Mutating an Antibody Fv Against a Pentatricopeptide Repeat Protein from Rotaria

The target is a pentatricopeptide repeat-containing protein from Rotaria, possibly one domain of it: MPDSFCHDNQIQTALIDMWGKIGYMDKAKEIFEKNLQPDQTMHNSMIHGYGLNGKSVEAIQHYHRLPKDFIDEITNISVLNARSHSGLIDEACSIFQSIRNKTETIYSAMIDCFSRGSFFEEAQKLIDECELSHPPSVSMYS
The starting design is an antibody Fv, VH and VL, each chain numbered sequentially as shown: VH: EVKLEESGGGLVQPGGSMKLSCVASGFTSSYYAINWVRQSPEKGLEWVAEIVIYGEDYVTYYAESVKGRFTISSDKSKRSVYLQMNNLRAEDTGIYFCSLEINDADYWGQGTLVTVSS VL: QAVVTQESALTTSPGETVTLTCRSSTGSVKYFYQVNWVQEKPDHLFTGLIGGTDYRIPGVPARFSGSLIGDKAALTITGAQTDDEAIYFCALLRGDTIVFGGGTKLTVL

Predicted complex (target, then binder):
């Protein structure tokens, strides 16, 4: 694999992260759209940047149109953390249900999504489900 | 069954305006996209505009060839998506289709003809 | 903007397997795009076949499949039928843009 190609993606990903953090997603998008072979990290940075800027529809759209091989745990966390309207709760649930290896971090992201939307019964059900799948650490014994 | 019906096409002079409608039914989702796509002998199939709908929010996108002249909008109470076309040119002539993208599936209407001619 | 290239015409026979391809001028399809395939029959009757690169849309016959082959997208018809004679378009979807290919006319003799 050419090292110069990987280096270009690392620089462009850092620029996308910078523009996303300071609220200029149009500039981040411009960088992304000129890339000839965006990698997993660059896609994750775009989704994250959209989420930071309250562009939940854009985040979800990017997630649904990215190549399937590029979806990883960071991708799923980023899309679940995107700010939500009431409709995003339904899509967040659909994404969550489709994840085969639900880690404790994935559960935490979905629980937070429900809690921010005031779906407290649903959040509690997920807390209970997470504890069955990822039992809490045992207490220290003397 | 998903069903898409376009309407509003016809003959219009250059510089004129026209509004197309797409009635979309037979699905339930808070997340979907409606696209306008046009077909002409000179350019084949050409994407025109997209509205991505998610709950009470939406975003719109336009092809460069129509930016500033065309506006896509929706009225959810009427299950309708509209394409307002202003300052029409001869090269806008074609059959205009709406298509629905939902759950990785793409569904098409039967099209409405727009002719821009003197 | 990307130029999307398809074979202009292909000929096959009933029962044969035929593969239509779709290539982007801006790079490998697998890095950039999800792919839709749509069939056009007379009189401008468009039917979606494949979405999300490889998802067969409900109601589409099982002989249609979508895949990636190298740097291209592919639509494969396994056991072509005479009523598969049509024009087939690919659409490459990336973020907020959609680009169509020129279409492949498939003849089944």
């Amino acid at each position: 694999m050419p090292d110069s190609f990987c280096h270009d993606n690392q620089i462009q990903t850092a620029l996308i992260d910078m523009w996303g953090k300071i609220g200029y997603m149009d500039k981040a998008k411009e960088i992304f759209e000129k890339n000839l072979q965006p990698d997993q990290t660059m896609h994750n940075s775009m989704i994250h940047g959209y989420g930071l800027n309250g562009k939940s529809v854009e985040a979800i759209q990017h997630y649904h149109r990215l190549p399937k091989d590029f979806i990883d745990e960071i991708t799923n966390i980023s899309v679940l953390n995107a700010r939500s309207h009431s409709g995003l709760i339904d899509e967040a649930c659909s994404i969550f249900q489709s994840i085969r290896n639900k880690t404790e971090t994935i559960y935490s992201a979905m629980i937070d999504c429900f809690s921010r939307g005031s779906f407290f019964e649903e959040a509690q059900k997920l807390i209970d489900e997470c504890e069955l799948s990822h039992p809490p650490s045992v207490s220290m014994y003397s | 069954e998903v069903k898409l019906e376009e309407s509003g096409g016809g003959l219009v002079q250059p510089g004129g305006s026209m509004k197309l409608s797409c009635v979309a039914s037979g699905f339930t989702s808070s997340y979907y996209a409606i696209n306008w796509v046009r077909q002409s002998p000179e350019k084949g199939l050409e994407w025109v505009a997209e509205i991505v709908i998610y709950g009470e929010d939406y975003v719109t996108y336009y092809a460069e060839s129509v930016k500033g002249r065309f506006t896509i909008s929706s009225d959810k109470s009427k299950r309708s998506v509209y394409l307002q076309m202003n300052n029409l040119r001869a090269e806008d002539t074609g059959i205009y289709f709406c298509s629905l993208e939902i759950n990785d599936a793409d569904y098409w209407g039967q099209g409405t003809l727009v002719t821009v001619s003197s | 903007q990307a130029v999307v290239t398809q074979e202009s015409a292909l000929t096959t026979s009933p029962g044969e397997t035929v593969t239509l391809t779709c290539r982007s001028s801006t790079g490998s399809v697998k890095y950039f795009y999800q792919v839709n395939w749509v069939q056009e029959k007379p009189d401008h009757l468009f039917t979606g076949l494949i979405g999300g690169t490889d998802y067969r849309i409900p109601g589409v016959p099982a002989r249609f499949s979508g895949s990636l082959i190298g740097d291209k997208a592919a639509l494969t018809i396994t056991g072509a039928q005479t009523d598969d004679e049509a024009i087939y378009f690919c659409a490459l979807l990336r973020g907020d843009t959609i680009v169509f290919g020129g279409g492949t006319k498939l003849t089944v003799l």
Every structure and every binding outcome described here comes from a computer model; none has been measured in the laboratory.

The starting design is the first template. What happens when phenylalanine takes the place of VL Leu93, in CDR-L3?

Prediction: binding is unchanged, and the template stays as it is. Leu93 lies against target Arg65, while Phe93 only grazes it. Nearby, VL Tyr33 picks up target Arg65 and Leu66, and VL Arg94 reaches target Leu36. Against that, VH Tyr54 loses a hydrogen bond to the backbone of target Glu91, and VL Phe32 lets go of target Leu36. The gains and losses probably offset each other.

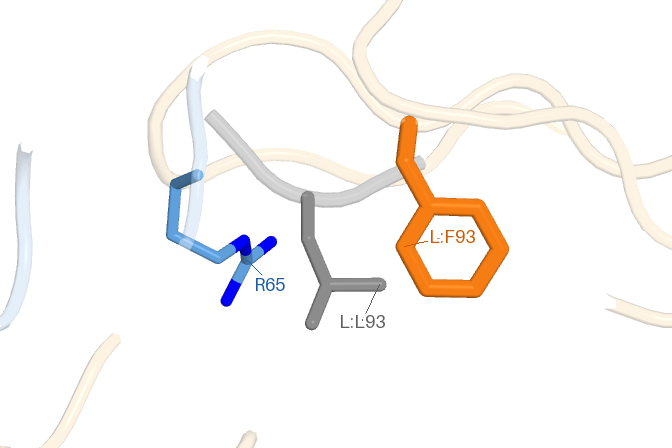
Phenylalanine in place of VL Leu93, near target Arg65, with the old side chain gray, the new one orange and the target's residues blue. Dashes in these pictures mark polar contacts in a single prediction; a bond that most other predictions lack is treated as absent in the text.

Now three VH mutations go in together: arginine in place of Tyr54 and threonine in place of Val59, both in CDR-H2, and tryptophan in place of Asp104 in CDR-H3. How does this mutant compare?

Prediction: it scores far below the template, which is kept. In the template, Tyr54 lies against target Val57, Gly87, Leu88 and Glu91 and bonds to backbone there, Val59 covers target Val57 and Glu58, and Asp104 forms a salt bridge with target Lys68. The model settles on no reliable placement for the mutant, so its new contacts cannot be read. One likely cost is the acid at 104, since neutral tryptophan cannot pair with a lysine's charge, but the three mutations are not separated.

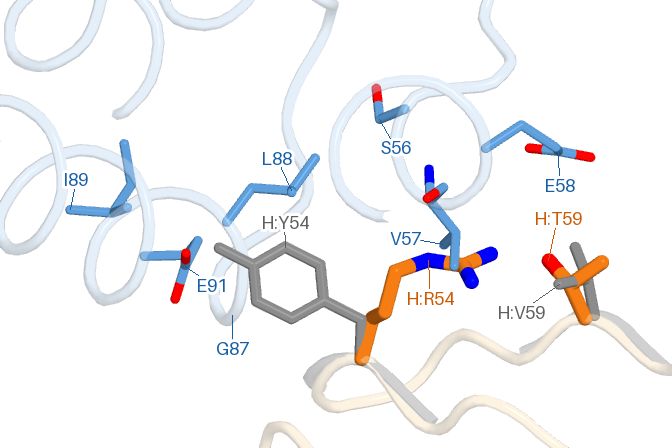
Arginine in place of VH Tyr54 and threonine in place of VH Val59, laid onto the earlier design's pose, with target Val57, Glu58, Leu88 and Glu91 among the residues drawn.

What if serine replaces VH Asp57 in CDR-H2, while in CDR-L3 tryptophan replaces VL Arg94 and leucine replaces VL Ile98?

Prediction: the mutant is expected to be a much weaker binder, and none of its mutations is carried forward. Asp57 hydrogen-bonds to target His85, the side chain of Arg94 bonds to the backbone of target Phe32 and Asn35, and Ile98 merely comes near target Arg65. Again the mutant has no placement worth trusting. Losing Arg94 may matter, because tryptophan has no charge and far less capacity for hydrogen bonds, though the trio cannot be untangled.

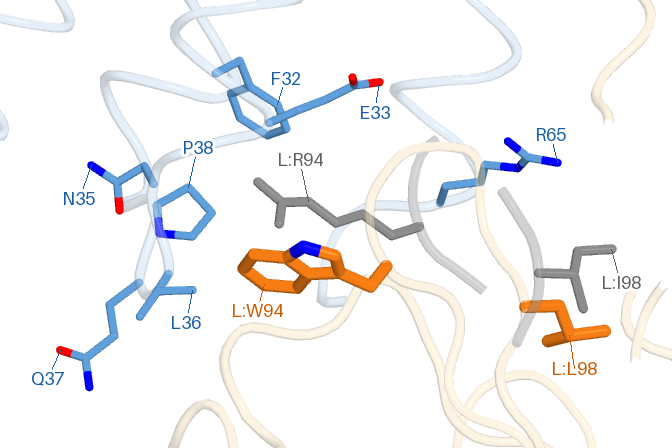
Tryptophan in place of VL Arg94 and leucine in place of VL Ile98, near target Phe32, Asn35, Leu36 and Arg65.

Two neighbours in CDR-L3 change next: valine in place of VL Gly95 and threonine in place of VL Asp96. Does the pair help or hurt?

Prediction: this mutant is superior by the score and becomes the new template. Val95 keeps the backbone hydrogen bond to target Arg65 and adds a side chain that rests on target Phe32, His62 and Arg65. Asp96 has a salt bridge with target Lys29 but also sits close to target Glu33, a like charge; Thr96 gives up the salt bridge and hydrogen-bonds to Glu33 instead. Relief of that repulsion may contribute, as may the added valine surface; the pair is tried only together.

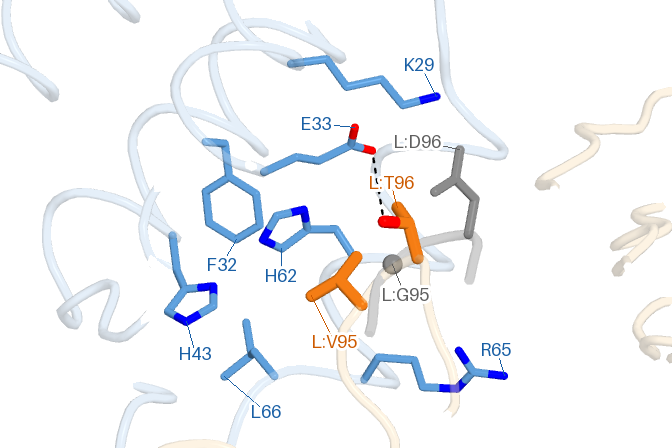
Valine in place of VL Gly95 and threonine in place of VL Asp96, near target Lys29, Phe32, Glu33, His62 and Arg65.

VH Tyr31 sits in CDR-H1. What does phenylalanine in its place, a loss of one hydroxyl, do?

Prediction: binding is improved, and Phe31 joins the template. Both rings lie against target Ile60, His64 and Glu91, but only tyrosine hydrogen-bonds to target Gln61. The inference is that the ring matters more here than the hydroxyl. A salt bridge between VH Asp104 and target Lys68 also appears in the mutant.

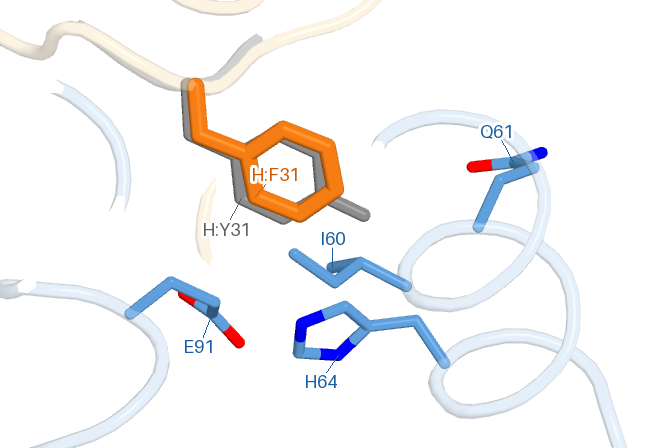
Phenylalanine in place of VH Tyr31, near target Ile60, Gln61, His64 and Glu91.

Could a charged residue serve at VL position 32 in CDR-L1, with lysine in place of Phe32?

Prediction: the mutant scores level with the template, so Phe32 remains for now. Phe32 rests on target Gln37 and Pro38. The Lys32 side chain instead hydrogen-bonds to the backbone of target Glu33 and Asn35 and lies along target Asn35, Leu36 and Pro38. Lysine probably trades aromatic contact for polar contact at roughly even value.

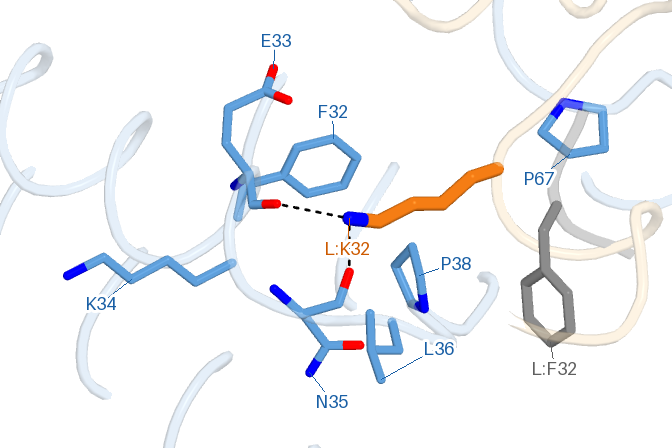
Lysine in place of VL Phe32, near target Glu33, Asn35, Leu36 and Pro38.

Staying in CDR-L1, how does a mutant fare with glutamine in place of VL Gly27 and asparagine in place of VL Lys30?

Prediction: it is inferior by the score, and the template stands. Gln27 comes near target Asn35 and Leu36 without firm contact, much as Gly27 does near target Gln37. Lys30 hovers by target Pro67 and Asp69, whereas Asn30 stays near Pro67 only. VL Thr26 also loses its hold on target Leu36. Asparagine is neutral, so a lost attraction to Asp69 is a plausible cost, with the glycine change a possible contributor.

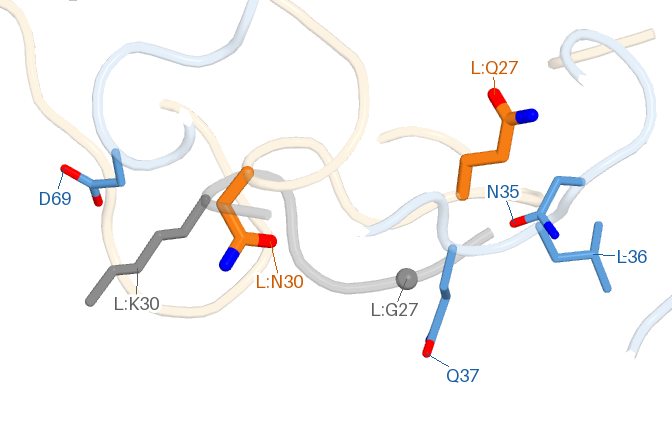
Glutamine in place of VL Gly27 and asparagine in place of VL Lys30, near target Asn35, Leu36, Gln37 and Asp69.

Lysine in place of VL Phe32 returns, now with isoleucine in place of VH Glu50 in CDR-H2 and asparagine in place of VL Tyr55 in CDR-L2. Is the combination any different?

Prediction: yes, it scores above the template and replaces it, all three mutations included. Glu50 has a salt bridge with target Arg65; Ile50 only skims target Gln61 and Arg65. Lys32 bonds through its side chain to the backbone of target Leu36 and lies against that residue. Position 55 has no lasting target contact either way. Lysine at 32 is neutral when tried alone, so it does not explain the gain by itself, and the contacts do not show what does.

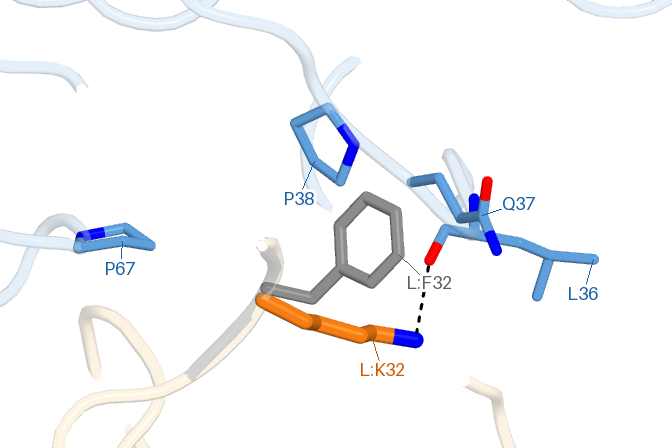
Lysine in place of VL Phe32, near target Leu36, Gln37, Pro38 and Pro67.

What follows from asparagine in place of VH Ser30 in CDR-H1 and asparagine in place of VL Gln34 in CDR-L1?

Prediction: the mutant is expected to be a weaker binder, and the template is retained. The Gln34 side chain hydrogen-bonds to the backbone of target His64 and Leu66 and rests on target Arg65. Asn34 bonds to the backbone of Arg65 and Leu66 but loses that resting contact. Ser30 lies near target Leu88, Asp90 and Glu91, and Asn30 has no lasting contact. Asparagine's shorter side chain may simply reach less well at 34, though the VH mutation could share the blame.

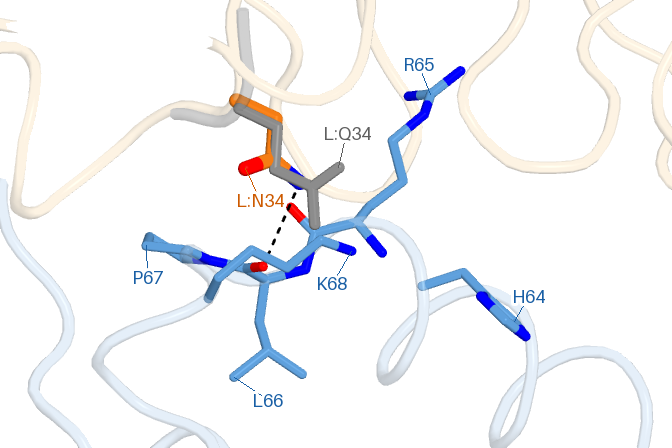
Asparagine in place of VL Gln34, near target His64, Arg65, Leu66 and Pro67.

How much does the ring at VH position 54 matter? This mutant has aspartate in place of VH Tyr54 and arginine in place of VL Lys30.

Prediction: binding is unchanged, and the template keeps both original residues. Tyr54 touches target Ser56, Val57, Ile60, Leu88 and Glu91 and bonds to the backbone of Leu88; Asp54 keeps only Val57 and Leu88. Arg30 remains beside target Pro67 and Asp69 but without the salt bridge Lys30 makes to Asp69. So many lost contacts would suggest a decline, and the structures do not explain why none appears.

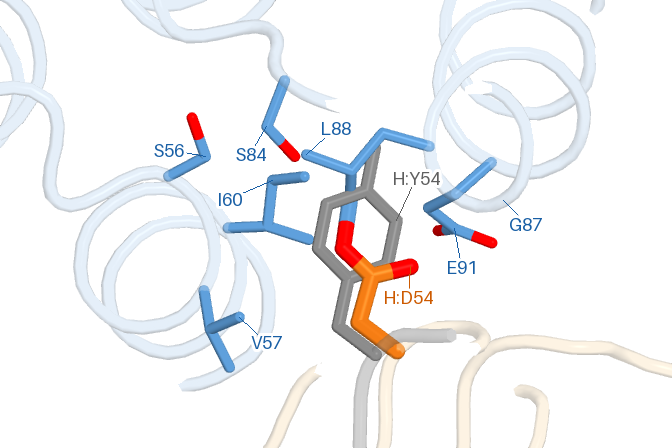
Aspartate in place of VH Tyr54, near target Val57, Ile60, Leu88 and Glu91.

Next come tryptophan in place of VH Asn35, in CDR-H1, and phenylalanine in place of VL Tyr33, in CDR-L1. Better or worse?

Prediction: worse; the mutant scores below the template and is dropped. Both Asn35 and Trp35 only skirt target Arg65, and Phe33 loses the slight touch Tyr33 has on target Pro67. Elsewhere contacts are gained, including a hydrogen bond from VH Glu101 to target His64. The contacts therefore do not account for the decline; tryptophan's bulk is one possible cause.

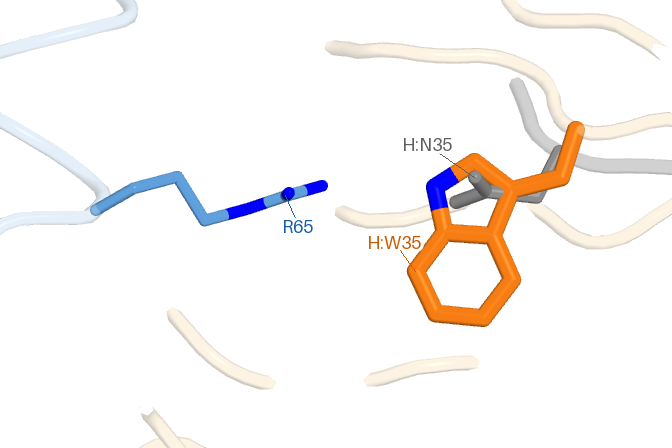
Tryptophan in place of VH Asn35, near target Arg65.

Can leucine stand in for VH Phe31 in CDR-H1, with threonine in place of VL Gln34 in CDR-L1?

Prediction: predicted binding is greatly reduced, so the template is untouched. Leu31 still covers target Ile60, His64 and Glu91. Thr34, however, loses both side-chain bonds to the backbone of target His64 and Leu66 and is left grazing the strand of residues 65 to 67. Threonine is probably too short to replace glutamine, but loss of the aromatic ring at 31 may also count.

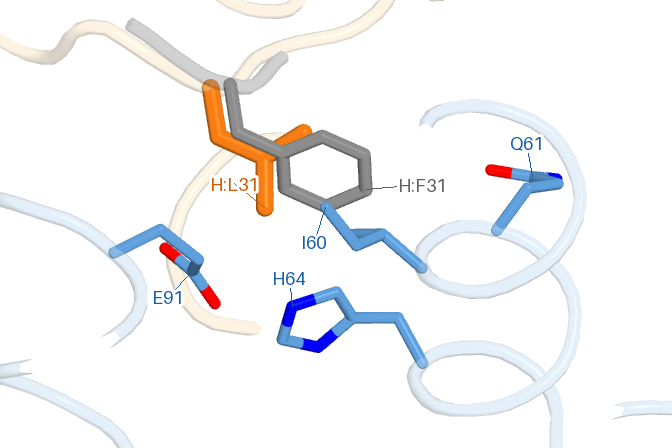
Leucine in place of VH Phe31, near target Ile60, Gln61, His64 and Glu91.

What does aspartate in place of VH Glu56, in CDR-H2, change?

Prediction: nothing of note; the mutant ranks level with the template, which stays. Neither side chain has a lasting contact with the target, and both carry the same negative charge, so a neutral result is unsurprising.

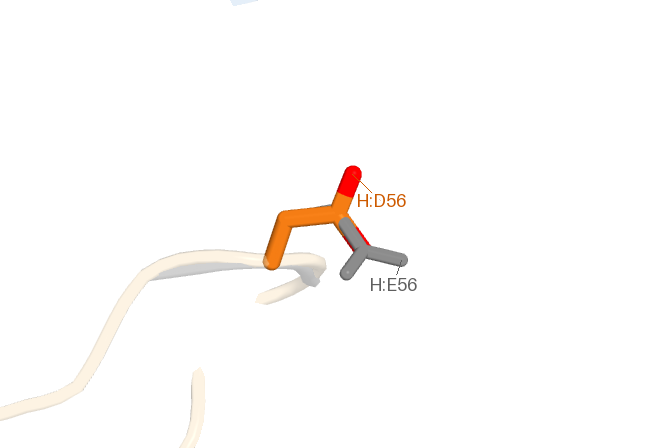
Aspartate in place of VH Glu56, with no target residue close enough to be drawn.

Suppose tyrosine comes back in place of VH Phe31 while serine takes the place of VL Val95. Where does that leave the design?

Prediction: it is inferior by the score, and Phe31 and Val95 both stay. Tyr31 regains its hydrogen bond to target Gln61 and also touches target Leu88. Ser95 keeps a backbone bond to target Arg65 but loses the one to Gln61, along with valine's contact with target Phe32, His62 and Arg65. Serine is small and polar, so it probably cannot replace that greasy contact, though the tyrosine may contribute.

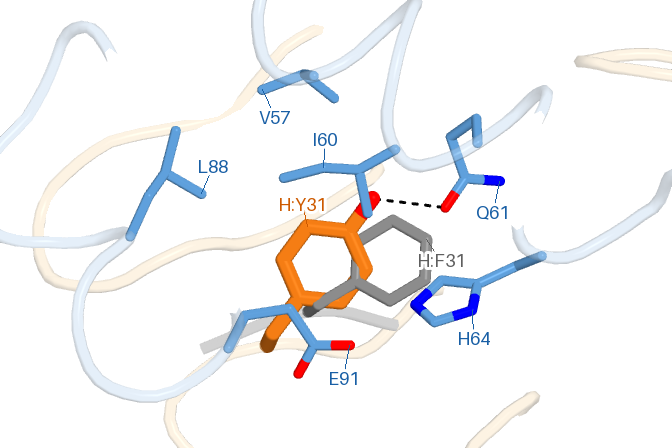
Tyrosine in place of VH Phe31, near target Ile60, Gln61, His64, Leu88 and Glu91.

Aspartate in place of VH Tyr54 and arginine in place of VL Lys30 appear again, this time with tyrosine in place of VL Thr97 in CDR-L3. Does the third mutation shift the balance?

Prediction: no, the mutant is on a par with the template, which is not changed. Asp54 now forms a salt bridge with target Arg83 and keeps target Val57, Arg30 holds the salt bridge to target Asp69, and Tyr97 gains a backbone hydrogen bond to target Arg65. These extra bonds bring no predicted gain. Nor can the Arg83 salt bridge be what makes Asp54 tolerable, since the earlier mutant is neutral without it.

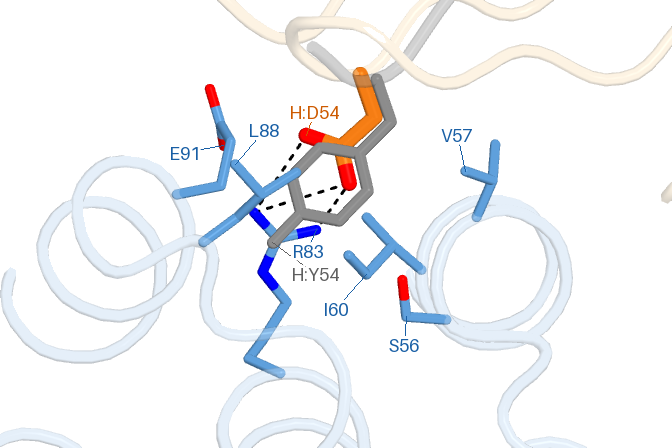
Aspartate in place of VH Tyr54, near target Val57, Ile60, Arg83, Leu88 and Glu91.

The best design overall is thus the last template, carrying Phe31 and Ile50 in VH and Lys32, Asn55, Val95 and Thr96 in VL. It scores far above the starting design, with a confidently modelled interface: VH: EVKLEESGGGLVQPGGSMKLSCVASGFTSSFYAINWVRQSPEKGLEWVAIIVIYGEDYVTYYAESVKGRFTISSDKSKRSVYLQMNNLRAEDTGIYFCSLEINDADYWGQGTLVTVSS VL: QAVVTQESALTTSPGETVTLTCRSSTGSVKYKYQVNWVQEKPDHLFTGLIGGTDNRIPGVPARFSGSLIGDKAALTITGAQTDDEAIYFCALLRVTTIVFGGGTKLTVL

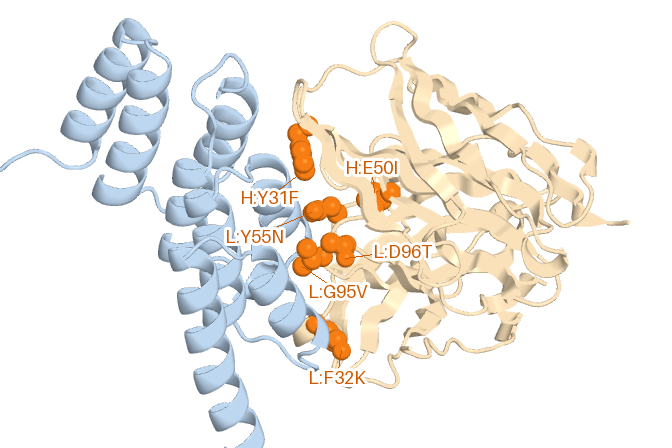
The whole final complex, target pale blue and binder pale orange, with the side chains that differ from the start as orange spheres.

What does this target want from a binder? At VH 31 the predictions favor phenylalanine, whose ring rests on target Ile60, His64 and Glu91; tyrosine is the poorer choice, and leucine is found only in a much weaker pair. At VL 34 they favor glutamine, long enough to bond to the backbone around target His64 and Leu66; both shorter replacements sit in weaker mutants, each with a second mutation. VL 30 appears to want a positive charge near target Asp69, as arginine is tolerated and asparagine is not, with the same caution about partners. VL 95 seems to suit a small hydrophobic residue such as valine over serine, and Thr96 beside target Glu33 looks safer than an acid. VL 32 accepts phenylalanine or lysine, and VH 54 accepts tyrosine or aspartate. VH Asp104 and VL Arg94, which meet target Lys68 and the backbone near target Asn35, are best left alone: their replacements appear only in failed combinations, which is a warning and not proof.